Nanobody substitutions against a bacterial pyrimidine/purine nucleoside phosphorylase

Target, pyrimidine/purine nucleoside phosphorylase: MSDKFDNVSVGKKANVFFDGKCVSHSVFFPDGSRKTVGVILPGSQLTFNVGAPELMEITSGTCDVKIAGEAAFKTYTAGTSFKVAENGSFDIHAKDEVNYVCSFG

Starting nanobody: QVQLQESGGGLVQAGGSLRLSCAASGSISNVLLMGWYRQAPGKEREFVAGITVFDELTYADSVKGRFTISRDNAKNTVYLQMNSLKPEDTAVYYCAVKIYRVDTKGNTMDSEYFYWGQGTQVTVSS

Backbone model:
Amino acid sequence: MSDKFDNVSVGKKANVFFDGKCVSHSVFFPDGSRKTVGVILPGSQLTFNVGAPELMEITSGTCDVKIAGEAAFKTYTAGTSFKVAENGSFDIHAKDEVNYVCSFG
Amino acid sequence: QVQLQESGGGLVQAGGSLRLSCAASGSISNVLLMGWYRQAPGKEREFVAGITVFDELTYADSVKGRFTISRDNAKNTVYLQMNSLKPEDTAVYYCAVKIYRVDTKGNTMDSEYFYWGQGTQVTVSS
Repeated sequence: MSDKFDNVSVGKKANVFFDGKCVSHSVFFPDGSRKTVGVILPGSQLTFNVGAPELMEITSGTCDVKIAGEAAFKTYTAGTSFKVAENGSFDIHAKDEVNYVCSFG
Repeated sequence: QVQLQESGGGLVQAGGSLRLSCAASGSISNVLLMGWYRQAPGKEREFVAGITVFDELTYADSVKGRFTISRDNAKNTVYLQMNSLKPEDTAVYYCAVKIYRVDTKGNTMDSEYFYWGQGTQVTVSS
């Protein structure tokens, strides 16, 4: 995955979750798609509910993730990803500063 | 919320032209795409043409070169110019707006939604 997105618009207002433990910005692409780029602070243990199906790509750091319905947490690091089904959920435990890109659909 | 009103459908002979209009009203925010879908009898609704937030135009392969989408931002209206119409273009044409919503209060990542118009019939006779 490239370090940068080219030719995009960025939403100026941040999406702030869990009192600042997770912060993201929406990124808008010329083809009409949207992604978010975000950070989860070290030591955070968060549960996210998902509307549209999501692809979570980890771009830095290390986290353990348990997708609802799966038996156990799995470890994810830079260059790895996981998918969450429509109306699903996942628990994410950030061991250090975790950066990610989220795609929808 | 967004309300969509289509107009301009009708009966036309093959090779003819029609221009569809879609006026959008209500609160319009967080728009990803505005455009047209169509549904022929017995088939699934399919994408026809759209305009993104970047004013990029996209078309289904089946209509490229024959259909042109455009927008009048002052009137909040989208148009579909349909030329060289074929019998297989016969369908109900729906105006659509795709939006996104972020709900940080519920700790939901976010959602994407479509709003649809009521549809306008286009019939192309051979």

The site lay across the target's β-strands and adjoining loops. Binder L32 in CDR1 and Y100 in CDR3 rested on target F28 and R34, while CDR2 covered target V8, S9 and F28 through G32. The rest of CDR3 reached target N15 through F18, paired with the backbone of target N49, and formed salt bridges from binder D110 and E112 to target R34.

Numbering is sequential along each chain and follows no antibody scheme. Every design was made by substituting nanobody residues in the baseline, meaning the best design up to that point. All structures, and all gains, losses or ties in binding, were computed rather than measured.

With Y100→R, predicted affinity decreased from that of the starting nanobody. The tyrosine had lain against target F28 and R34, and the variant could not be placed reliably. Putting a positive charge beside target R34 in place of an aromatic ring was a likely cause.

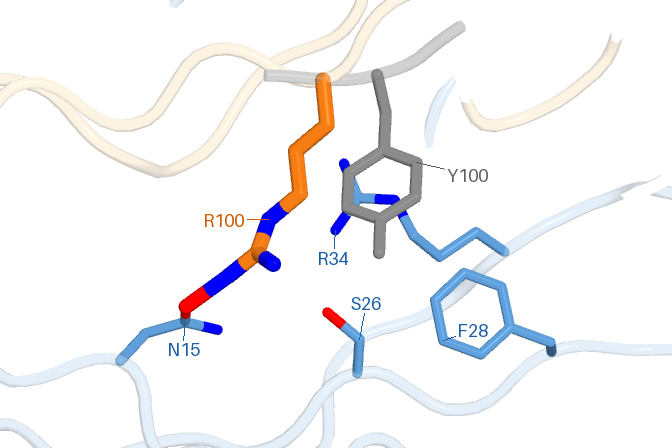
Y100→R, with the old side chain in gray, the new one in orange, and target N15, S26, F28 and R34 in blue. Here and below, any dashes link polar atoms that lie close in one sampled model; the description keeps to bonds found in a majority of the models.

The pair T52→L and M109→V ranked lower. Binder T52 had hydrogen-bonded to the backbone of target P30, which a leucine side chain cannot do, and binder M109 had contacted target F48, E54 and M56. No dependable structure emerged, and neither substitution could be blamed separately.

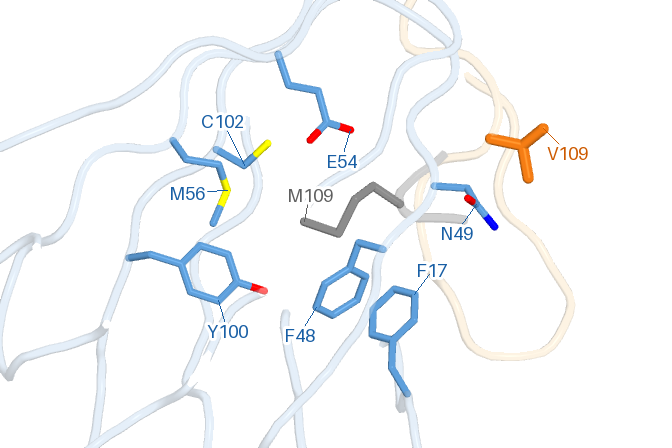
M109→V laid onto the baseline pose, near target F48, N49, E54 and M56.

E56→I left computed binding about level, and the baseline was kept. The glutamate in CDR2 had only grazed target P30, whereas isoleucine settled against it, but the closer nonpolar contact brought no evident benefit.

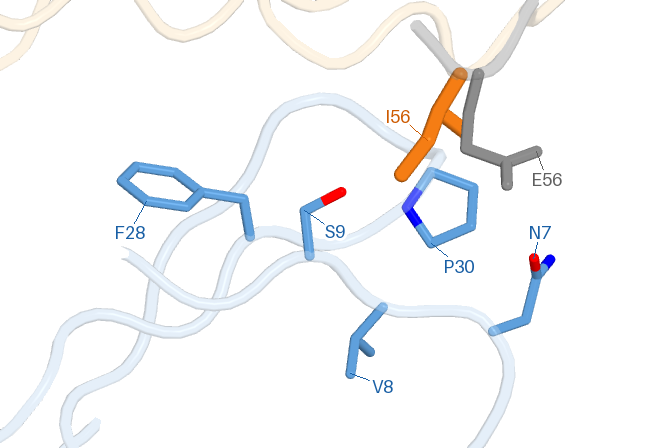
E56→I near target S9, F28 and P30, with the old binder laid onto the new pose.

A design combining T104→V and M109→E came out ahead in the prediction and became the baseline. Valine kept the threonine's contacts with target N15, V16 and F17. Glutamate gave up the methionine's packing and backbone hydrogen bond, only skimming target F17 and N49. Nearby, binder T108 gained contact with target F17, F18 and F48, while binder N107 let go of target F18 and N49. This mixed exchange did not clearly explain the gain.

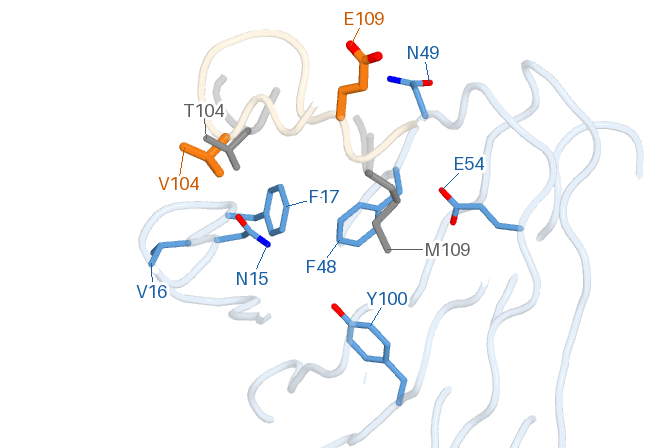
M109→E and T104→V with target N15, V16, F17, F48 and N49.

Computed binding went down sharply with Y100→H and S111→E. In the baseline, the tyrosine lay on target F28 and R34 and the serine hydrogen-bonded to the backbone of target G51. The variant had no trustworthy pose, so the smaller ring, the loss of the serine hydroxyl and the added charge all remained possible causes.

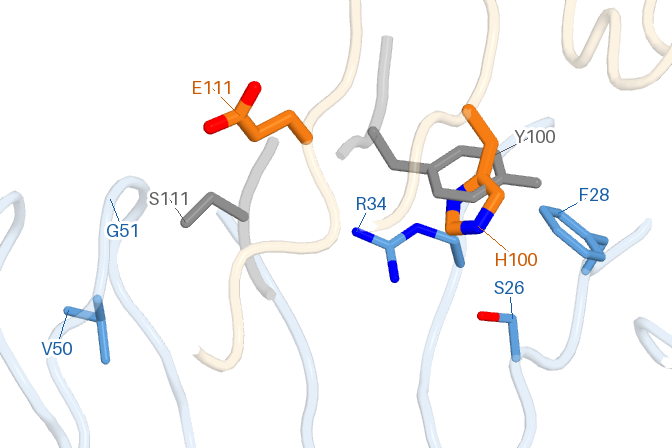
Y100→H and S111→E with target F28, R34, V50 and G51.

The charge reversal E112→R came out behind in the prediction. Glutamate had contacted target F104 and formed a salt bridge with target R34. Arginine would be expected to repel that partner, although the model was too uncertain to show its contacts.

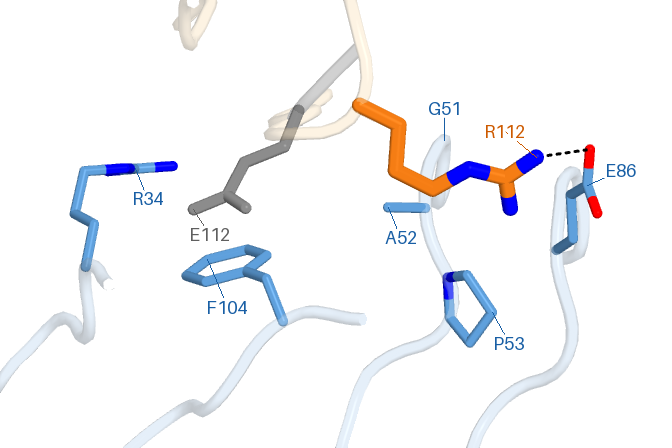
E112→R near target R34, A52 and F104.

When L32→F was tried in CDR1, the modelled interface deteriorated. Phenylalanine met target F28 and R34 just as leucine had, but binder T52 lost contact with target G32. The bulkier ring may have nudged CDR2 without finding any new partner.

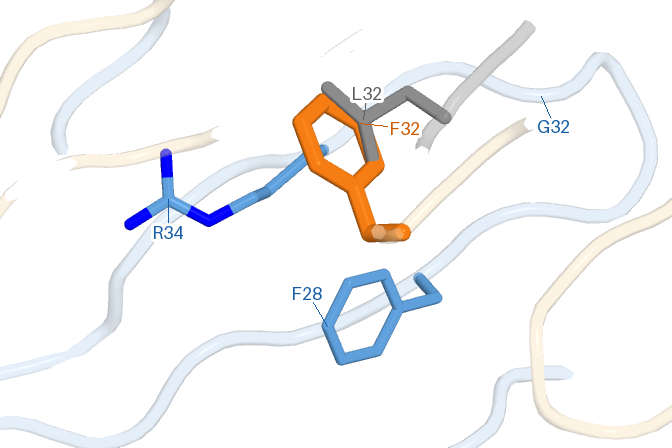
L32→F beside target F28, G32 and R34.

The reversion V104→T ranked higher and was carried forward. Both side chains touched target N15, V16 and F17, so the contacts did not account for the difference. The new baseline differed from the start only by M109→E, which identified the glutamate as the useful half of the earlier pair.

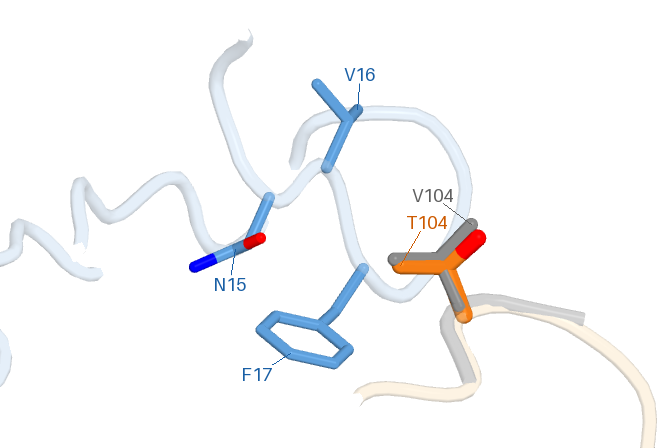
V104→T against target N15, V16 and F17.

Predicted affinity decreased with F54→T and S111→E. The phenylalanine had spanned target V8, S9, F28, F29 and P30, of which threonine retained only F28. Binder position 111 stayed at the fringe of the interface. CDR3 gained backbone hydrogen bonds to target N49 but lost a bond to target G32 and some packing on target F17 and F18. Removing the broad aromatic contact plausibly contributed, though it was not tested alone.

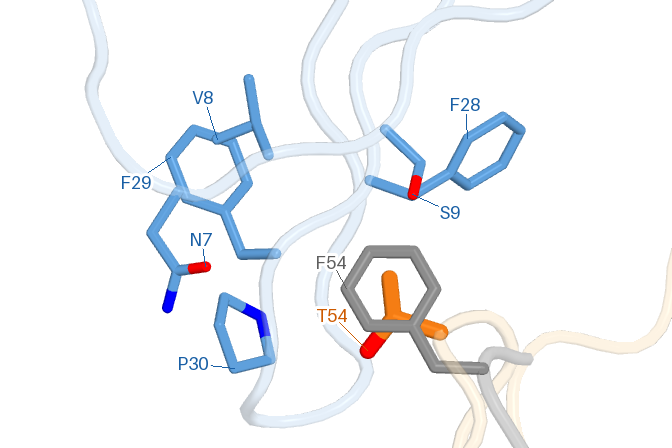
F54→T with target V8, S9, F28, F29 and P30.

With T52→N and D110→G, the modelled interface improved, and both entered the baseline. Asparagine preserved the hydrogen bond to the backbone of target P30. Glycine traded the aspartate's salt bridge with target R34 for a backbone-to-backbone hydrogen bond with target A52. Binder E112 also lost its salt bridge, while the backbone of binder G106 gained a bond to target N49. Glycine's flexibility may have let CDR3 lie more closely along the target.

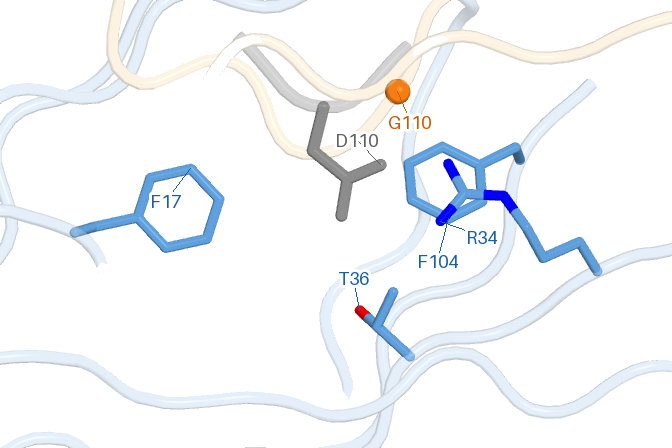
D110→G near target F17, R34, T36 and F104.

N107→G made little difference to the ranking and was not retained. Side-chain contact with target F18 disappeared, but the backbone pairing with target N49 survived, suggesting that the asparagine side chain contributed little.

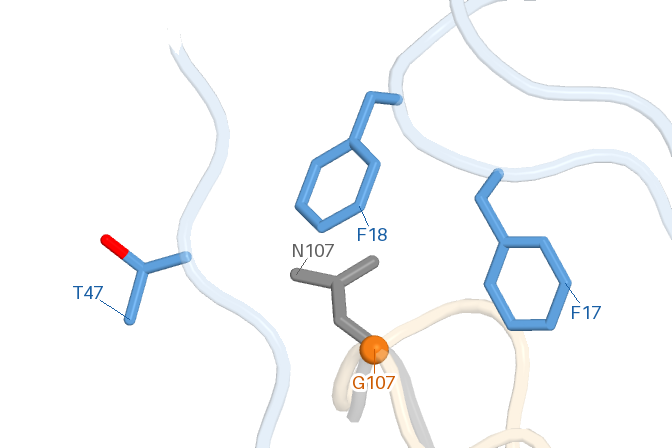
N107→G near target F17, F18 and T47.

V53→Q increased predicted affinity by a large margin and gave a new baseline. Valine had rested on target F28, which glutamine hardly reached. Around it, binder L33 gained contact with target G32 and binder E56 with target P30, and binder N52 moved its hydrogen bond from the backbone of target P30 to that of F29. Binder F54 withdrew from target N7 and V8. The benefit therefore seemed indirect, perhaps a reseating of CDR1 and CDR2.

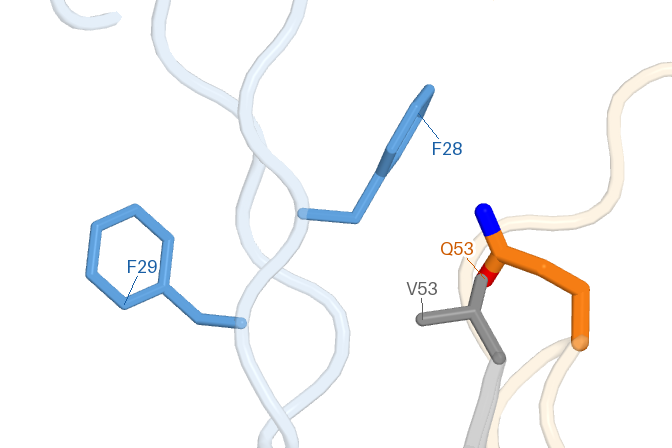
V53→Q beside target F28 and F29.

The design carrying N107→D and S111→G ranked far lower. Aspartate kept the asparagine's contacts with target F18 and N49, and glycine, like serine, only brushed target G51 and A52. Binder T108 lost its packing on target N49, and binder N52 regained its bond to target P30. These small shifts did not explain so large a drop.

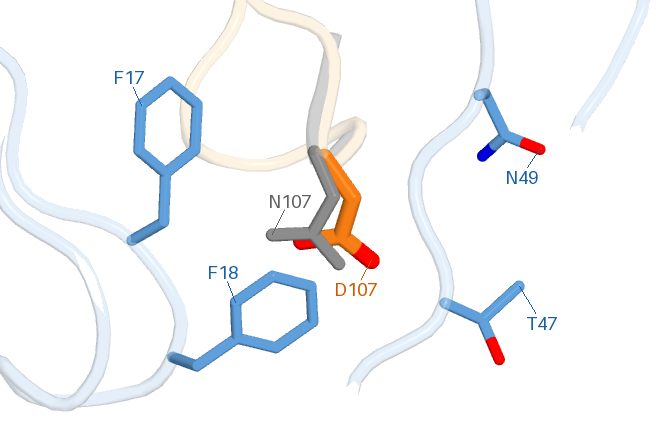
N107→D with target F17, F18, T47 and N49.

L32→Q together with E109→M came out far behind in the prediction. Leucine had offered a nonpolar surface to target F28, G32 and R34. By this stage binder E109 was well seated, lying against target F17 and F104, hydrogen-bonding to target S24, T36 and Y100, and bonding through its backbone to target R34. Methionine would be a poor replacement for a carboxylate among those hydroxyls, but the variant's placement was uncertain and either substitution could have contributed.

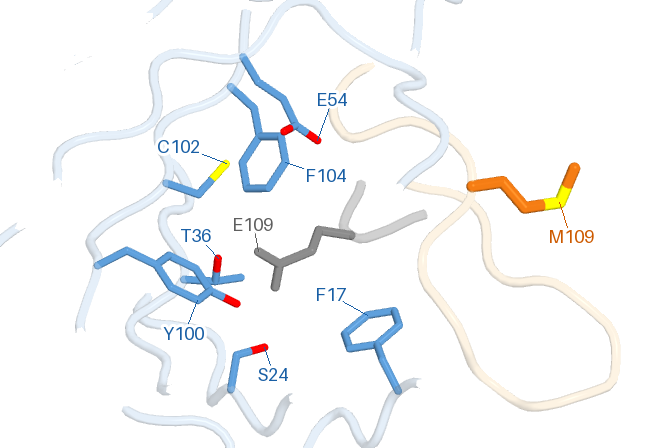
E109→M laid onto the baseline pose, among target F17, S24, T36, Y100 and F104.

On the reversion G110→D, computed binding went down steeply. Binder D110 and E112 both recovered their salt bridges with target R34. However, the backbone bond to target A52 vanished, as did those from binder G106 and N107 to target N49 and the bond from binder N52 to target F29. Here the hydrogen bonds involving backbone appeared to be worth more than the charge pairs.

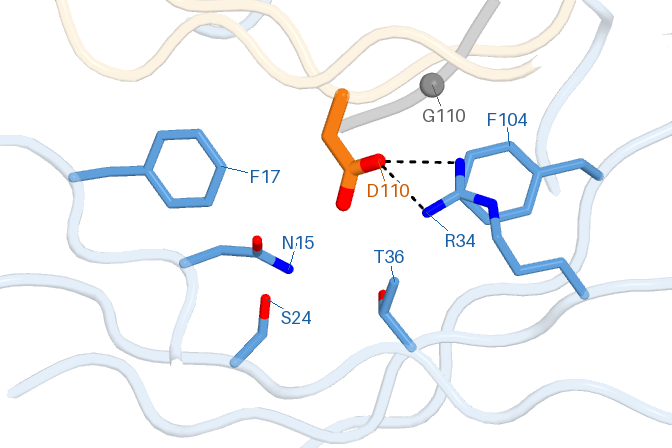
G110→D near target S24, R34, T36 and F104.

With Y100→I and T108→L, the modelled interface deteriorated greatly. Isoleucine kept the tyrosine's contact with target R34 but lost target F28. The threonine had hydrogen-bonded to the backbone of target N49 and touched target V50, whereas leucine lay on target N15. The nanobody shifted, pulling binder V102 and T104 off target N15. Loss of the ring, the hydroxyl or both may have unseated CDR3.

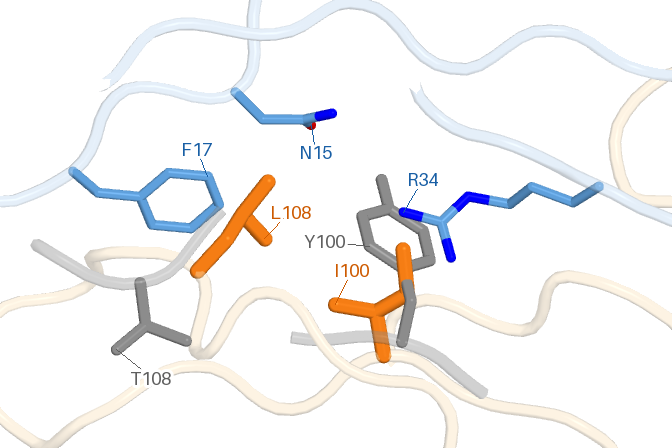
T108→L and Y100→I with target N15, F17 and R34, the old binder laid onto the new pose.

D103→K paired with N107→W ranked lower than the baseline. Lysine, like aspartate, scarcely met target F17, and tryptophan reproduced the asparagine's contacts with target F18 and N49. Binder T108 again lost its packing on target N49, hinting at a disturbed loop that the larger side chains did nothing to offset.

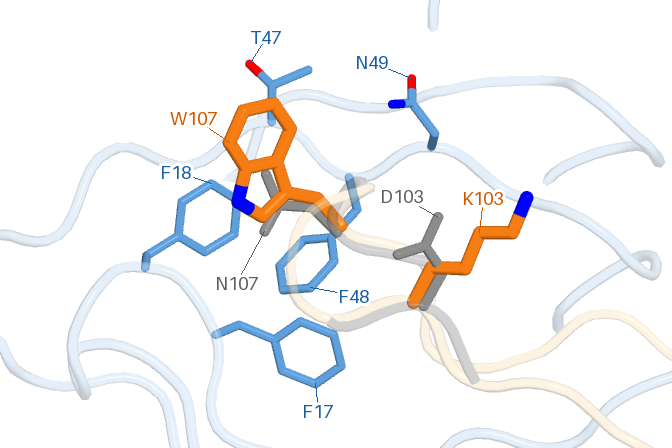
N107→W and D103→K near target F17, F18, F48 and N49.

G110→Y brought a large decrease in predicted affinity. The ring lay against target R34 and F104, but the backbone bond to target A52 was gone. Binder E109 lost its backbone bond to target R34 and its packing on target Y100, and binder E112 left target A52. As with aspartate, a side chain here seemed to prevent the loop conformation that glycine allowed.

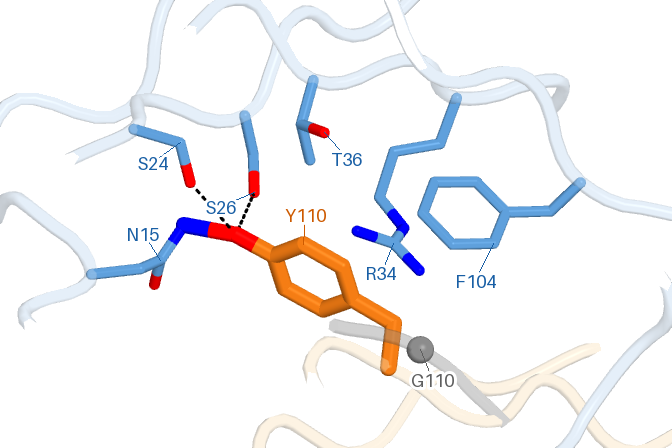
G110→Y near target S24, R34, T36 and F104.

The best design overall carried T52→N, V53→Q, M109→E and D110→G. It ranked far higher than the starting nanobody, and its interface was predicted with confidence.

Final nanobody: QVQLQESGGGLVQAGGSLRLSCAASGSISNVLLMGWYRQAPGKEREFVAGINQFDELTYADSVKGRFTISRDNAKNTVYLQMNSLKPEDTAVYYCAVKIYRVDTKGNTEGSEYFYWGQGTQVTVSS

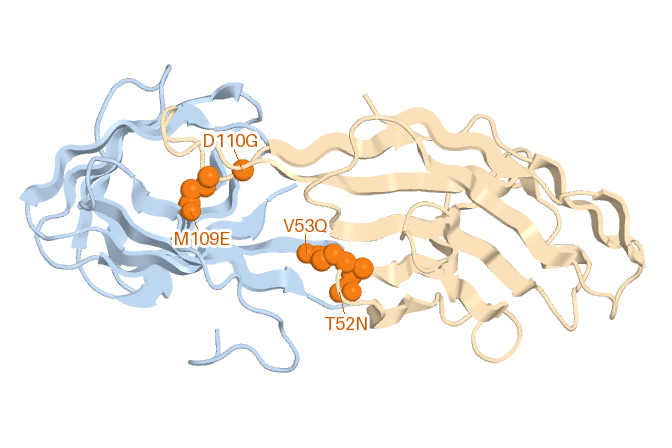
The whole final complex, with the target in pale blue, the binder in pale orange and the side chains that differ from the start as orange spheres.

Against this target, the predictions favored a CDR3 that ran closely along target N49 through A52, held by the backbones of binder residues 106, 107 and 110 and the hydroxyl of binder T108. The clearest preferences in that loop were glutamate at binder 109, accepting hydrogen bonds from target S24, T36 and Y100, and glycine at binder 110. Threonine was preferred to valine at binder 104, against target N15 through F17.

Around target F28 and R34, the predictions favored leucine over phenylalanine at binder 32 and tyrosine at binder 100. In CDR2 they strongly favored glutamine over valine at 53, despite its slight contact. A hydrogen-bond donor at binder 52 and an aromatic ring at binder 54 also appeared useful, though the evidence came only from paired substitutions.

The predictions argued against arginine near target R34, at binder 100 or 112, and against giving up the backbone fit at binder 110 for a salt bridge or aromatic packing. A nonpolar side chain at binder 56 added nothing evident, and binder 107 tolerated glycine, while designs that included aspartate or tryptophan there ranked lower.